Biochemist: A phenylalanine on one strand of our target, ADP-ribosylation factor from Saccharomycetales yeast, sits amid a patch of hydrophobic side chains. A 68-residue minibinder is designed to cover it.

The target is: MGLLSIIRKQKLKEKEVRLLLLGLDNSGKSTIVKSMLGQDVKETSPTMGFDICTVSYAGFNINIWDIGGQTSLRAFWFNYFEKTDFLMWVIDSSCLHRLQENFVEFSRVLGEDRLAGCGVVIMVNKMDLFTGDRDELRTEIIRILGLERLENHAWQIIFGSAYTGENIRAGLDWIVAEYKTKYLSL

The starting binder is: RTPTEEFEEFLRQMLAHAERQAARFAAQAEKQGGITEGLRENMELFGELMLVVFNERYAEFLEKLARQ

Structural biologist: That is the target's Phe50, with Met48, Ile52, Trp65 and Ile67 nearby. The binder's first helix follows the target's stretch from Pro46 to Ser56, and its second crosses the patch toward Phe76 and Tyr80. Every structure and outcome here is computed from models of the interface, not measured.

Biochemist: Take the starting binder as the template, the design to beat. What do Arg20→Leu, Leu49→Trp and Val53→Ile do together?

Structural biologist: Predicted binding is greatly reduced. In the template, Arg20 hydrogen-bonds to the target's Pro46 backbone, Leu49 touches its Phe50 and Ile67, and Val53 its Met48 and Phe50. The mutant has no reliable pose. Tryptophan may be too bulky, but any of the changes could contribute.

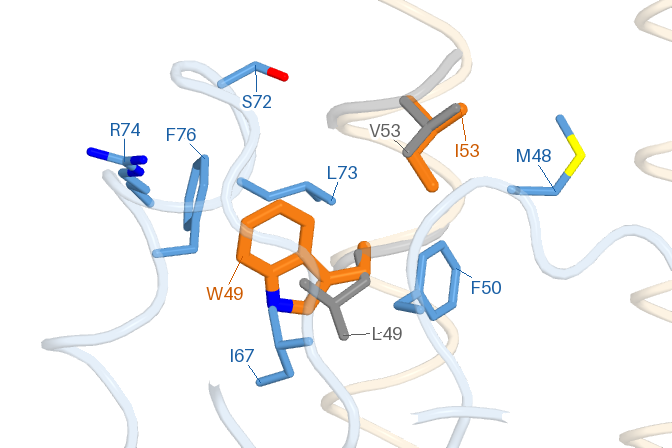
Leu49→Trp and Val53→Ile overlaid on the template's pose near target Met48, Phe50 and Ile67, with old side chains gray, new ones orange and target residues blue. Each close-up shows one of several predicted models, with close polar atoms joined by dashes; the discussion ignores those that don't recur across predictions.

Biochemist: What about Leu45→Phe, Glu48→Lys and Glu56→Asp?

Structural biologist: This mutant ranks lower. The binder's Glu48 and Glu56 hydrogen-bond to the target's Tyr80 and Ser72 respectively, and their replacements only graze those partners. Phe45 keeps leucine's contacts with target Ile52, Trp65 and Tyr80 and adds Ile67, which the binder's Leu49 loses.

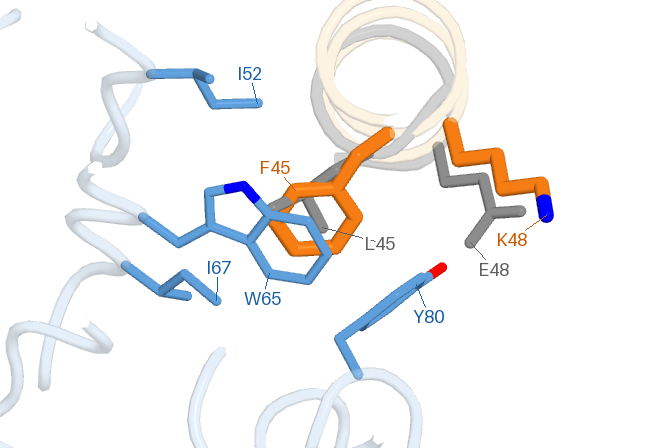
Leu45→Phe and Glu48→Lys beside target Ile52, Trp65, Ile67 and Tyr80.

Biochemist: And Met14→Tyr, on the first helix?

Structural biologist: Predicted binding is unchanged. Either side chain rests against the target's Met48, so a ring seems to serve as well as a flexible chain.

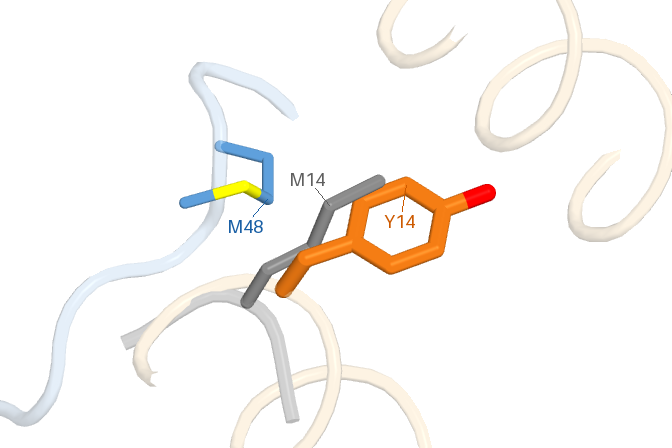
Met14→Tyr next to target Met48.

Biochemist: Suppose we combine His17→Phe, Val52→Ile and Val53→Ala.

Structural biologist: It ranks about level with the template. Phe17 gives up histidine's hydrogen bond to the target's Phe50 backbone but lies against Thr47, Met48 and Phe50. The binder's new Ile52 still meets target Phe76, while Ala53 loses Phe50 and hardly reaches Met48. Gains and losses may cancel.

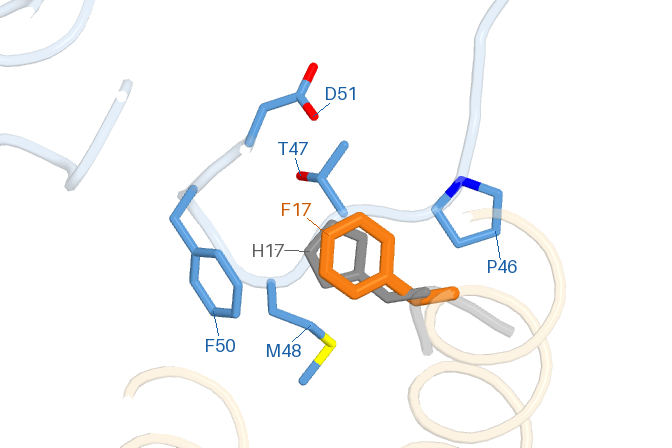
His17→Phe with target Thr47, Met48 and Phe50.

Biochemist: How does Met14→Leu compare?

Structural biologist: The modelled interface holds steady. Leucine also covers the target's Met48, suggesting that this position accepts various hydrophobic shapes. A new hydrogen bond from binder Glu56 to target Gln70 brings no evident benefit.

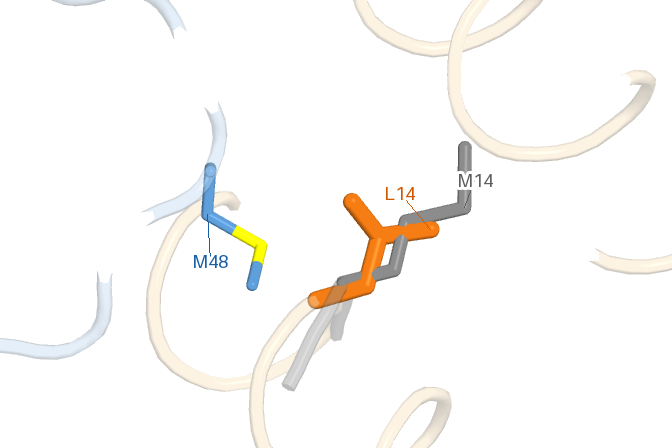
Met14→Leu beside target Met48.

Biochemist: What does Leu45→Phe do alone?

Structural biologist: It underperforms in silico. Again the ring adds the target's Ile67 to leucine's contacts, and again the binder's Leu49 loses that residue. The larger side chain probably crowds its neighbor, so reaching more of the target need not mean fitting better.

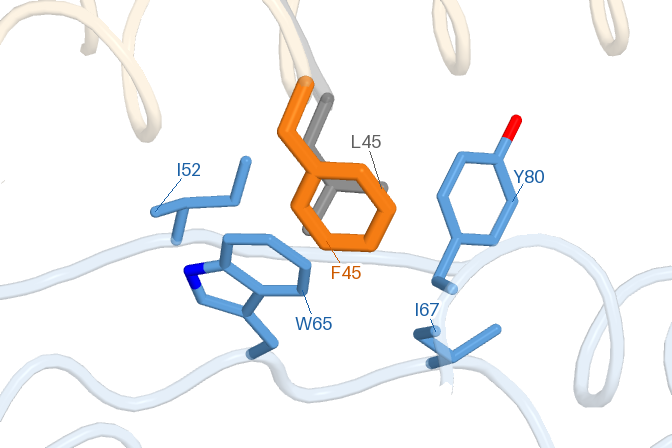
Leu45→Phe among target Ile52, Trp65, Ile67 and Tyr80.

Biochemist: How about Arg20→Ala, Asn42→Thr and Leu51→Ala?

Structural biologist: The modelled interface deteriorates. The binder's Asn42 hydrogen-bonds to target Asn63 and Trp65, whereas threonine keeps only the packing against Ile52. Ala20 drops the bond to the target's Pro46 backbone, and binder position 51 has no lasting contact either way. I suspect the loss of asparagine's amide, though it isn't tested alone.

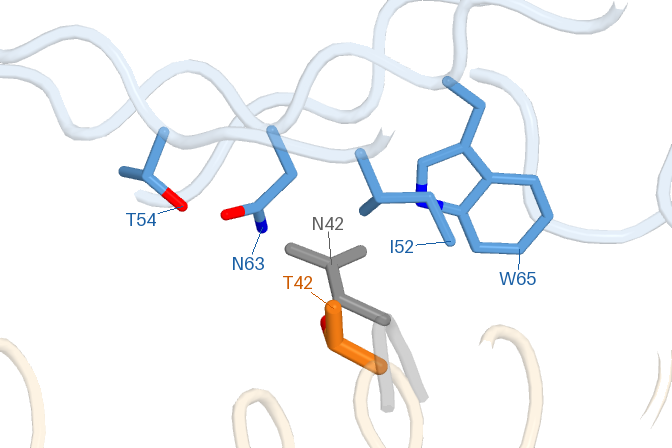
Asn42→Thr near target Ile52, Asn63 and Trp65.

Biochemist: And Gly38→Ala, on the second helix?

Structural biologist: Predicted binding is improved, and this mutant becomes the template. Glycine only brushes the target's Glu16 and Arg18, while alanine's methyl settles against Glu16. Elsewhere, binder Arg24 gains a hydrogen bond to the target's Ile52 backbone, and binder Leu45 reaches target Phe76. Alanine may both fill a small gap and steady the helix.

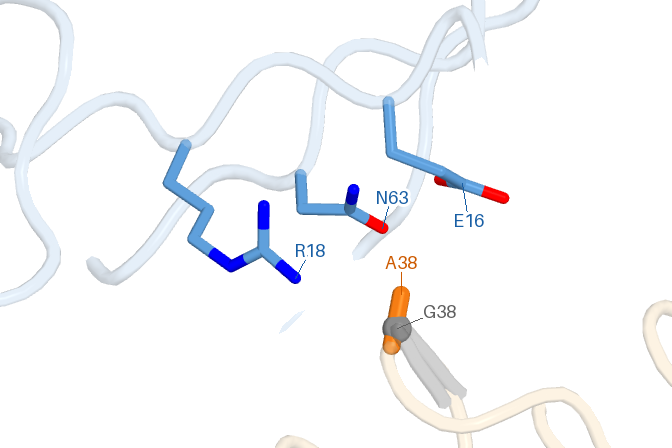
Gly38→Ala near target Glu16, Arg18 and Asn63.

Biochemist: With Ala38 in place, what does Met14→Tyr do?

Structural biologist: The ranking is essentially the same. Tyrosine takes over methionine's contact with the target's Met48. The binder's His17 loses a hydrogen bond to the target's Thr47 backbone, at no apparent net cost.

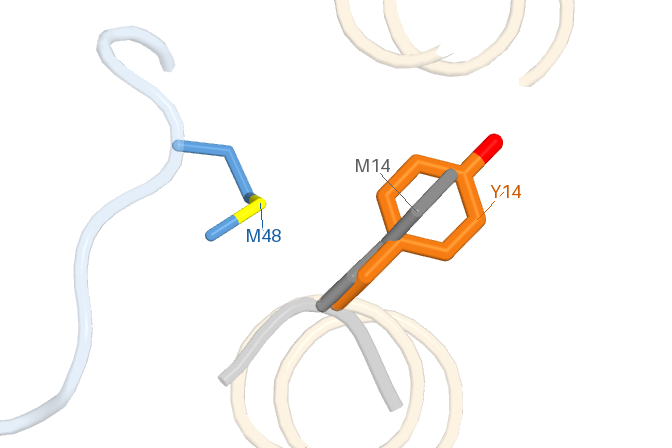
Met14→Tyr alongside target Met48.

Biochemist: What happens with Gln32→Tyr?

Structural biologist: It is computed to be neutral. Glutamine skims the target's Glu16 and Asn61, and tyrosine hydrogen-bonds to Asn61, while binder Val53 slips off target Met48. A bond at the rim, competing with water, may be worth little.

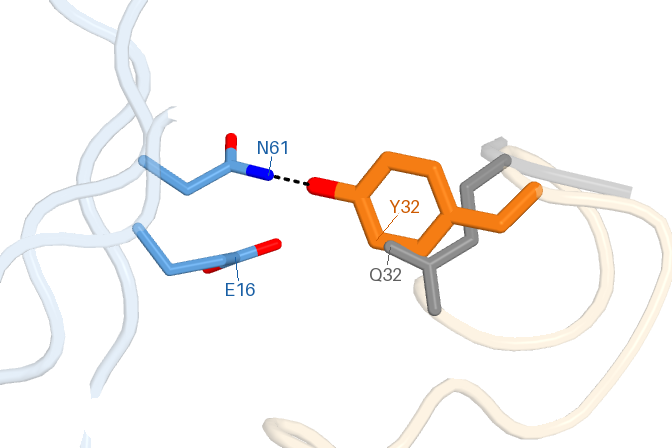
Gln32→Tyr near target Glu16 and Asn61.

Biochemist: And Met14→Tyr together with His17→Ile and Arg20→Gln?

Structural biologist: This mutant outperforms the template in silico and replaces it, carrying all three changes forward. His17 hydrogen-bonds to the target's backbone at Thr47 and Phe50; isoleucine instead nestles against Pro46, Thr47 and Met48. Gln20 lets go of target Pro46, and Tyr14 stays on Met48. The binder's Leu45 also trades target Phe76 for Ile67. Nonpolar packing may suit this loop, and Tyr14 alone is neutral, but no single change can be credited.

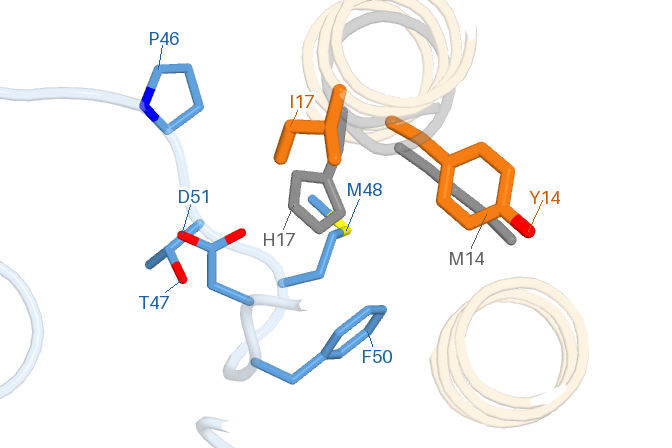
His17→Ile and Met14→Tyr by target Pro46, Thr47 and Met48.

Biochemist: What about Leu49→Lys?

Structural biologist: It is computed to be highly unfavorable. The template's Leu49 sits among the target's Phe50, Ile52, Ile67 and Phe76, and with lysine no dependable pose emerges. Burying a charge among those hydrophobic groups is probably too costly.

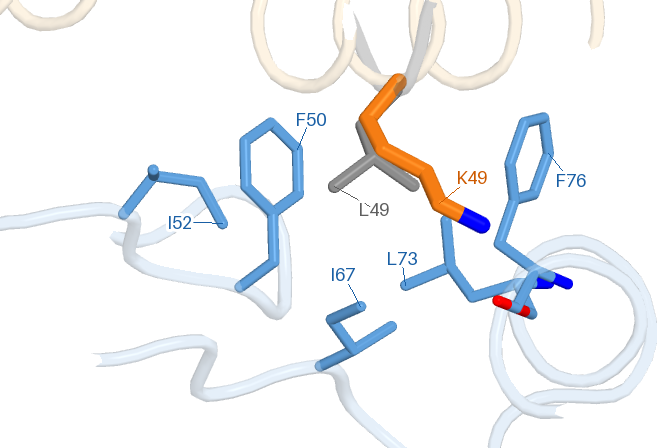
Leu49→Lys overlaid on the template's pose among target Phe50, Ile52, Ile67 and Phe76.

Biochemist: How do Tyr14→Phe, Arg24→Asn and Leu49→Ile fare?

Structural biologist: The modelled interface deteriorates sharply. Phe14 still touches the target's Met48, but Asn24 loses arginine's salt bridge to its Asp51. Ile49 swaps target Ile52 for Leu73, and binder Val53 comes away from target Met48 and Phe50. The missing charge pair, isoleucine's different branching or both could be responsible.

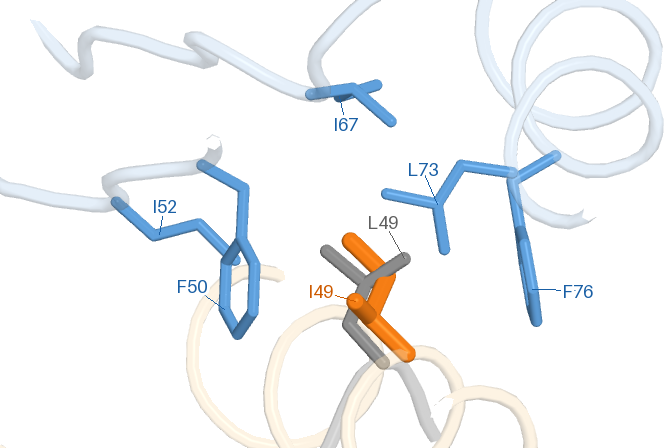
Leu49→Ile with target Phe50, Ile52, Ile67, Leu73 and Phe76.

Biochemist: And Gln21→Leu?

Structural biologist: It ranks far lower. The binder's Gln21 hydrogen-bonds to the backbone of the target's Ile52. Leucine is similar in size but cannot make that bond, and the mutant cannot be placed with confidence.

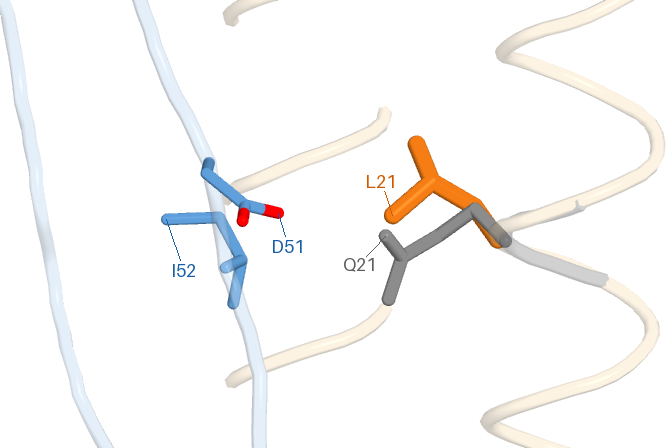
Gln21→Leu overlaid on the template's pose beside target Asp51 and Ile52.

Biochemist: What about a smaller side chain, Gln21→Ala?

Structural biologist: Predicted binding is again greatly reduced. Alanine makes no stable contact with the target. Since both small and larger nonpolar replacements suffer, the likely cause is the lost amide, which leaves the backbone of the target's strand without its partner.

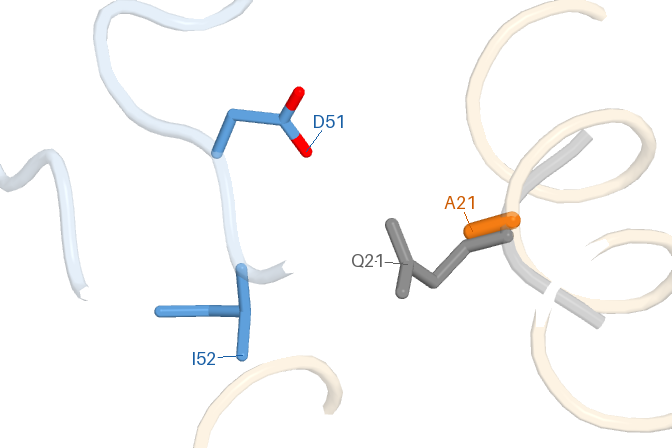
Gln21→Ala beside target Asp51 and Ile52.

Biochemist: Suppose we make Ala38→Leu, Asn42→His and Leu49→Ala.

Structural biologist: The mutant underperforms badly in silico, and it docks differently. Leu38 leaves the target's Glu16 for Ile52, Asn63 and Trp65. His42 hydrogen-bonds to target Tyr80 instead of Asn63 and Trp65, and Ala49 touches only target Phe76 and Asn79. Extra bulk in one part of the helix and a hollow in another may shift the binder, but the changes can't be separated.

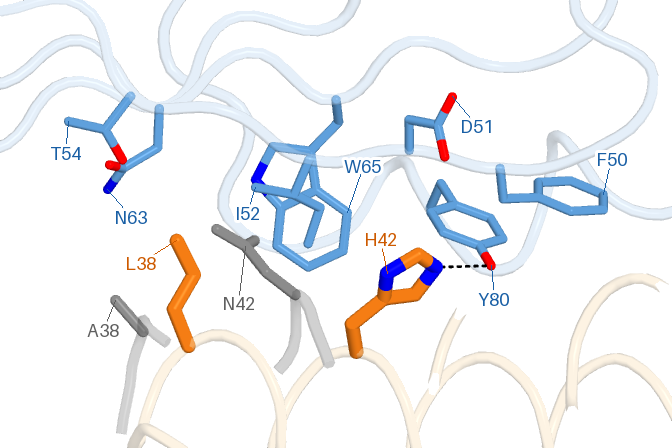
Asn42→His and Ala38→Leu near target Ile52, Asn63, Trp65 and Tyr80.

Biochemist: And Lys31→Leu?

Structural biologist: Predicted binding stays about the same, so the template stands. Lysine's hydrogen bond to the target's Ser56 disappears, and leucine finds no lasting contact. That peripheral bond seems dispensable.

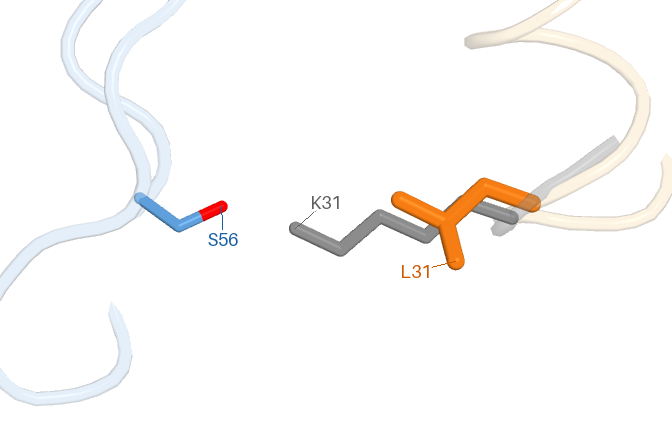
Lys31→Leu next to target Ser56.

Biochemist: Which design comes out best overall?

Structural biologist: The one carrying Met14→Tyr, His17→Ile, Arg20→Gln and Gly38→Ala. It ranks far higher than the starting binder, and its interface is predicted with confidence.

Its sequence is: RTPTEEFEEFLRQYLAIAEQQAARFAAQAEKQGGITEALRENMELFGELMLVVFNERYAEFLEKLARQ

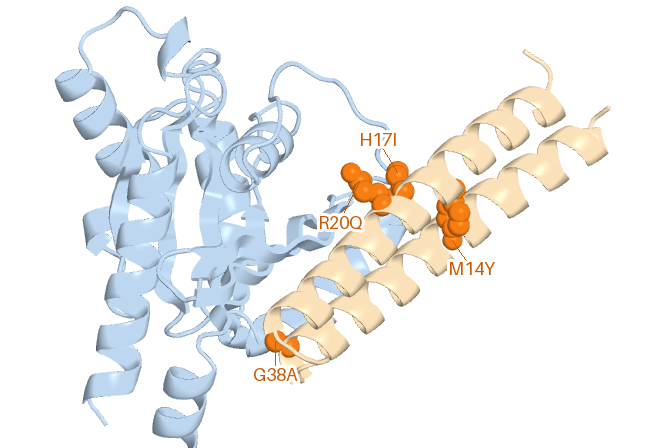
The final complex, with the target pale blue, the binder pale orange and side chains that differ from the start as orange spheres.

Biochemist: So what does this target want from a binder?

Structural biologist: The predictions favor a snug hydrophobic center, with binder Leu49 among target Phe50, Ile52, Ile67 and Phe76, and binder Leu45 against target Trp65 and Tyr80. Around it they favor well-placed polar groups, most clearly binder Gln21 on the target's Ile52 backbone. Binder Asn42, bonded to target Asn63 and Trp65, and binder Arg24, paired with target Asp51, also look worth keeping, though each is only changed in combination.

Alanine is preferred to glycine at binder position 38, and Ile17 with Tyr14 and Gln20 is favored along the target's Pro46 to Met48 loop. Binder position 14 accepts methionine, leucine or tyrosine, and hydrogen bonds from positions 31 and 32 seem optional. The models argue against a nonpolar residue at binder position 21, phenylalanine at 45 and a buried charge at 49, where every mutant that replaces the leucine ranks far lower.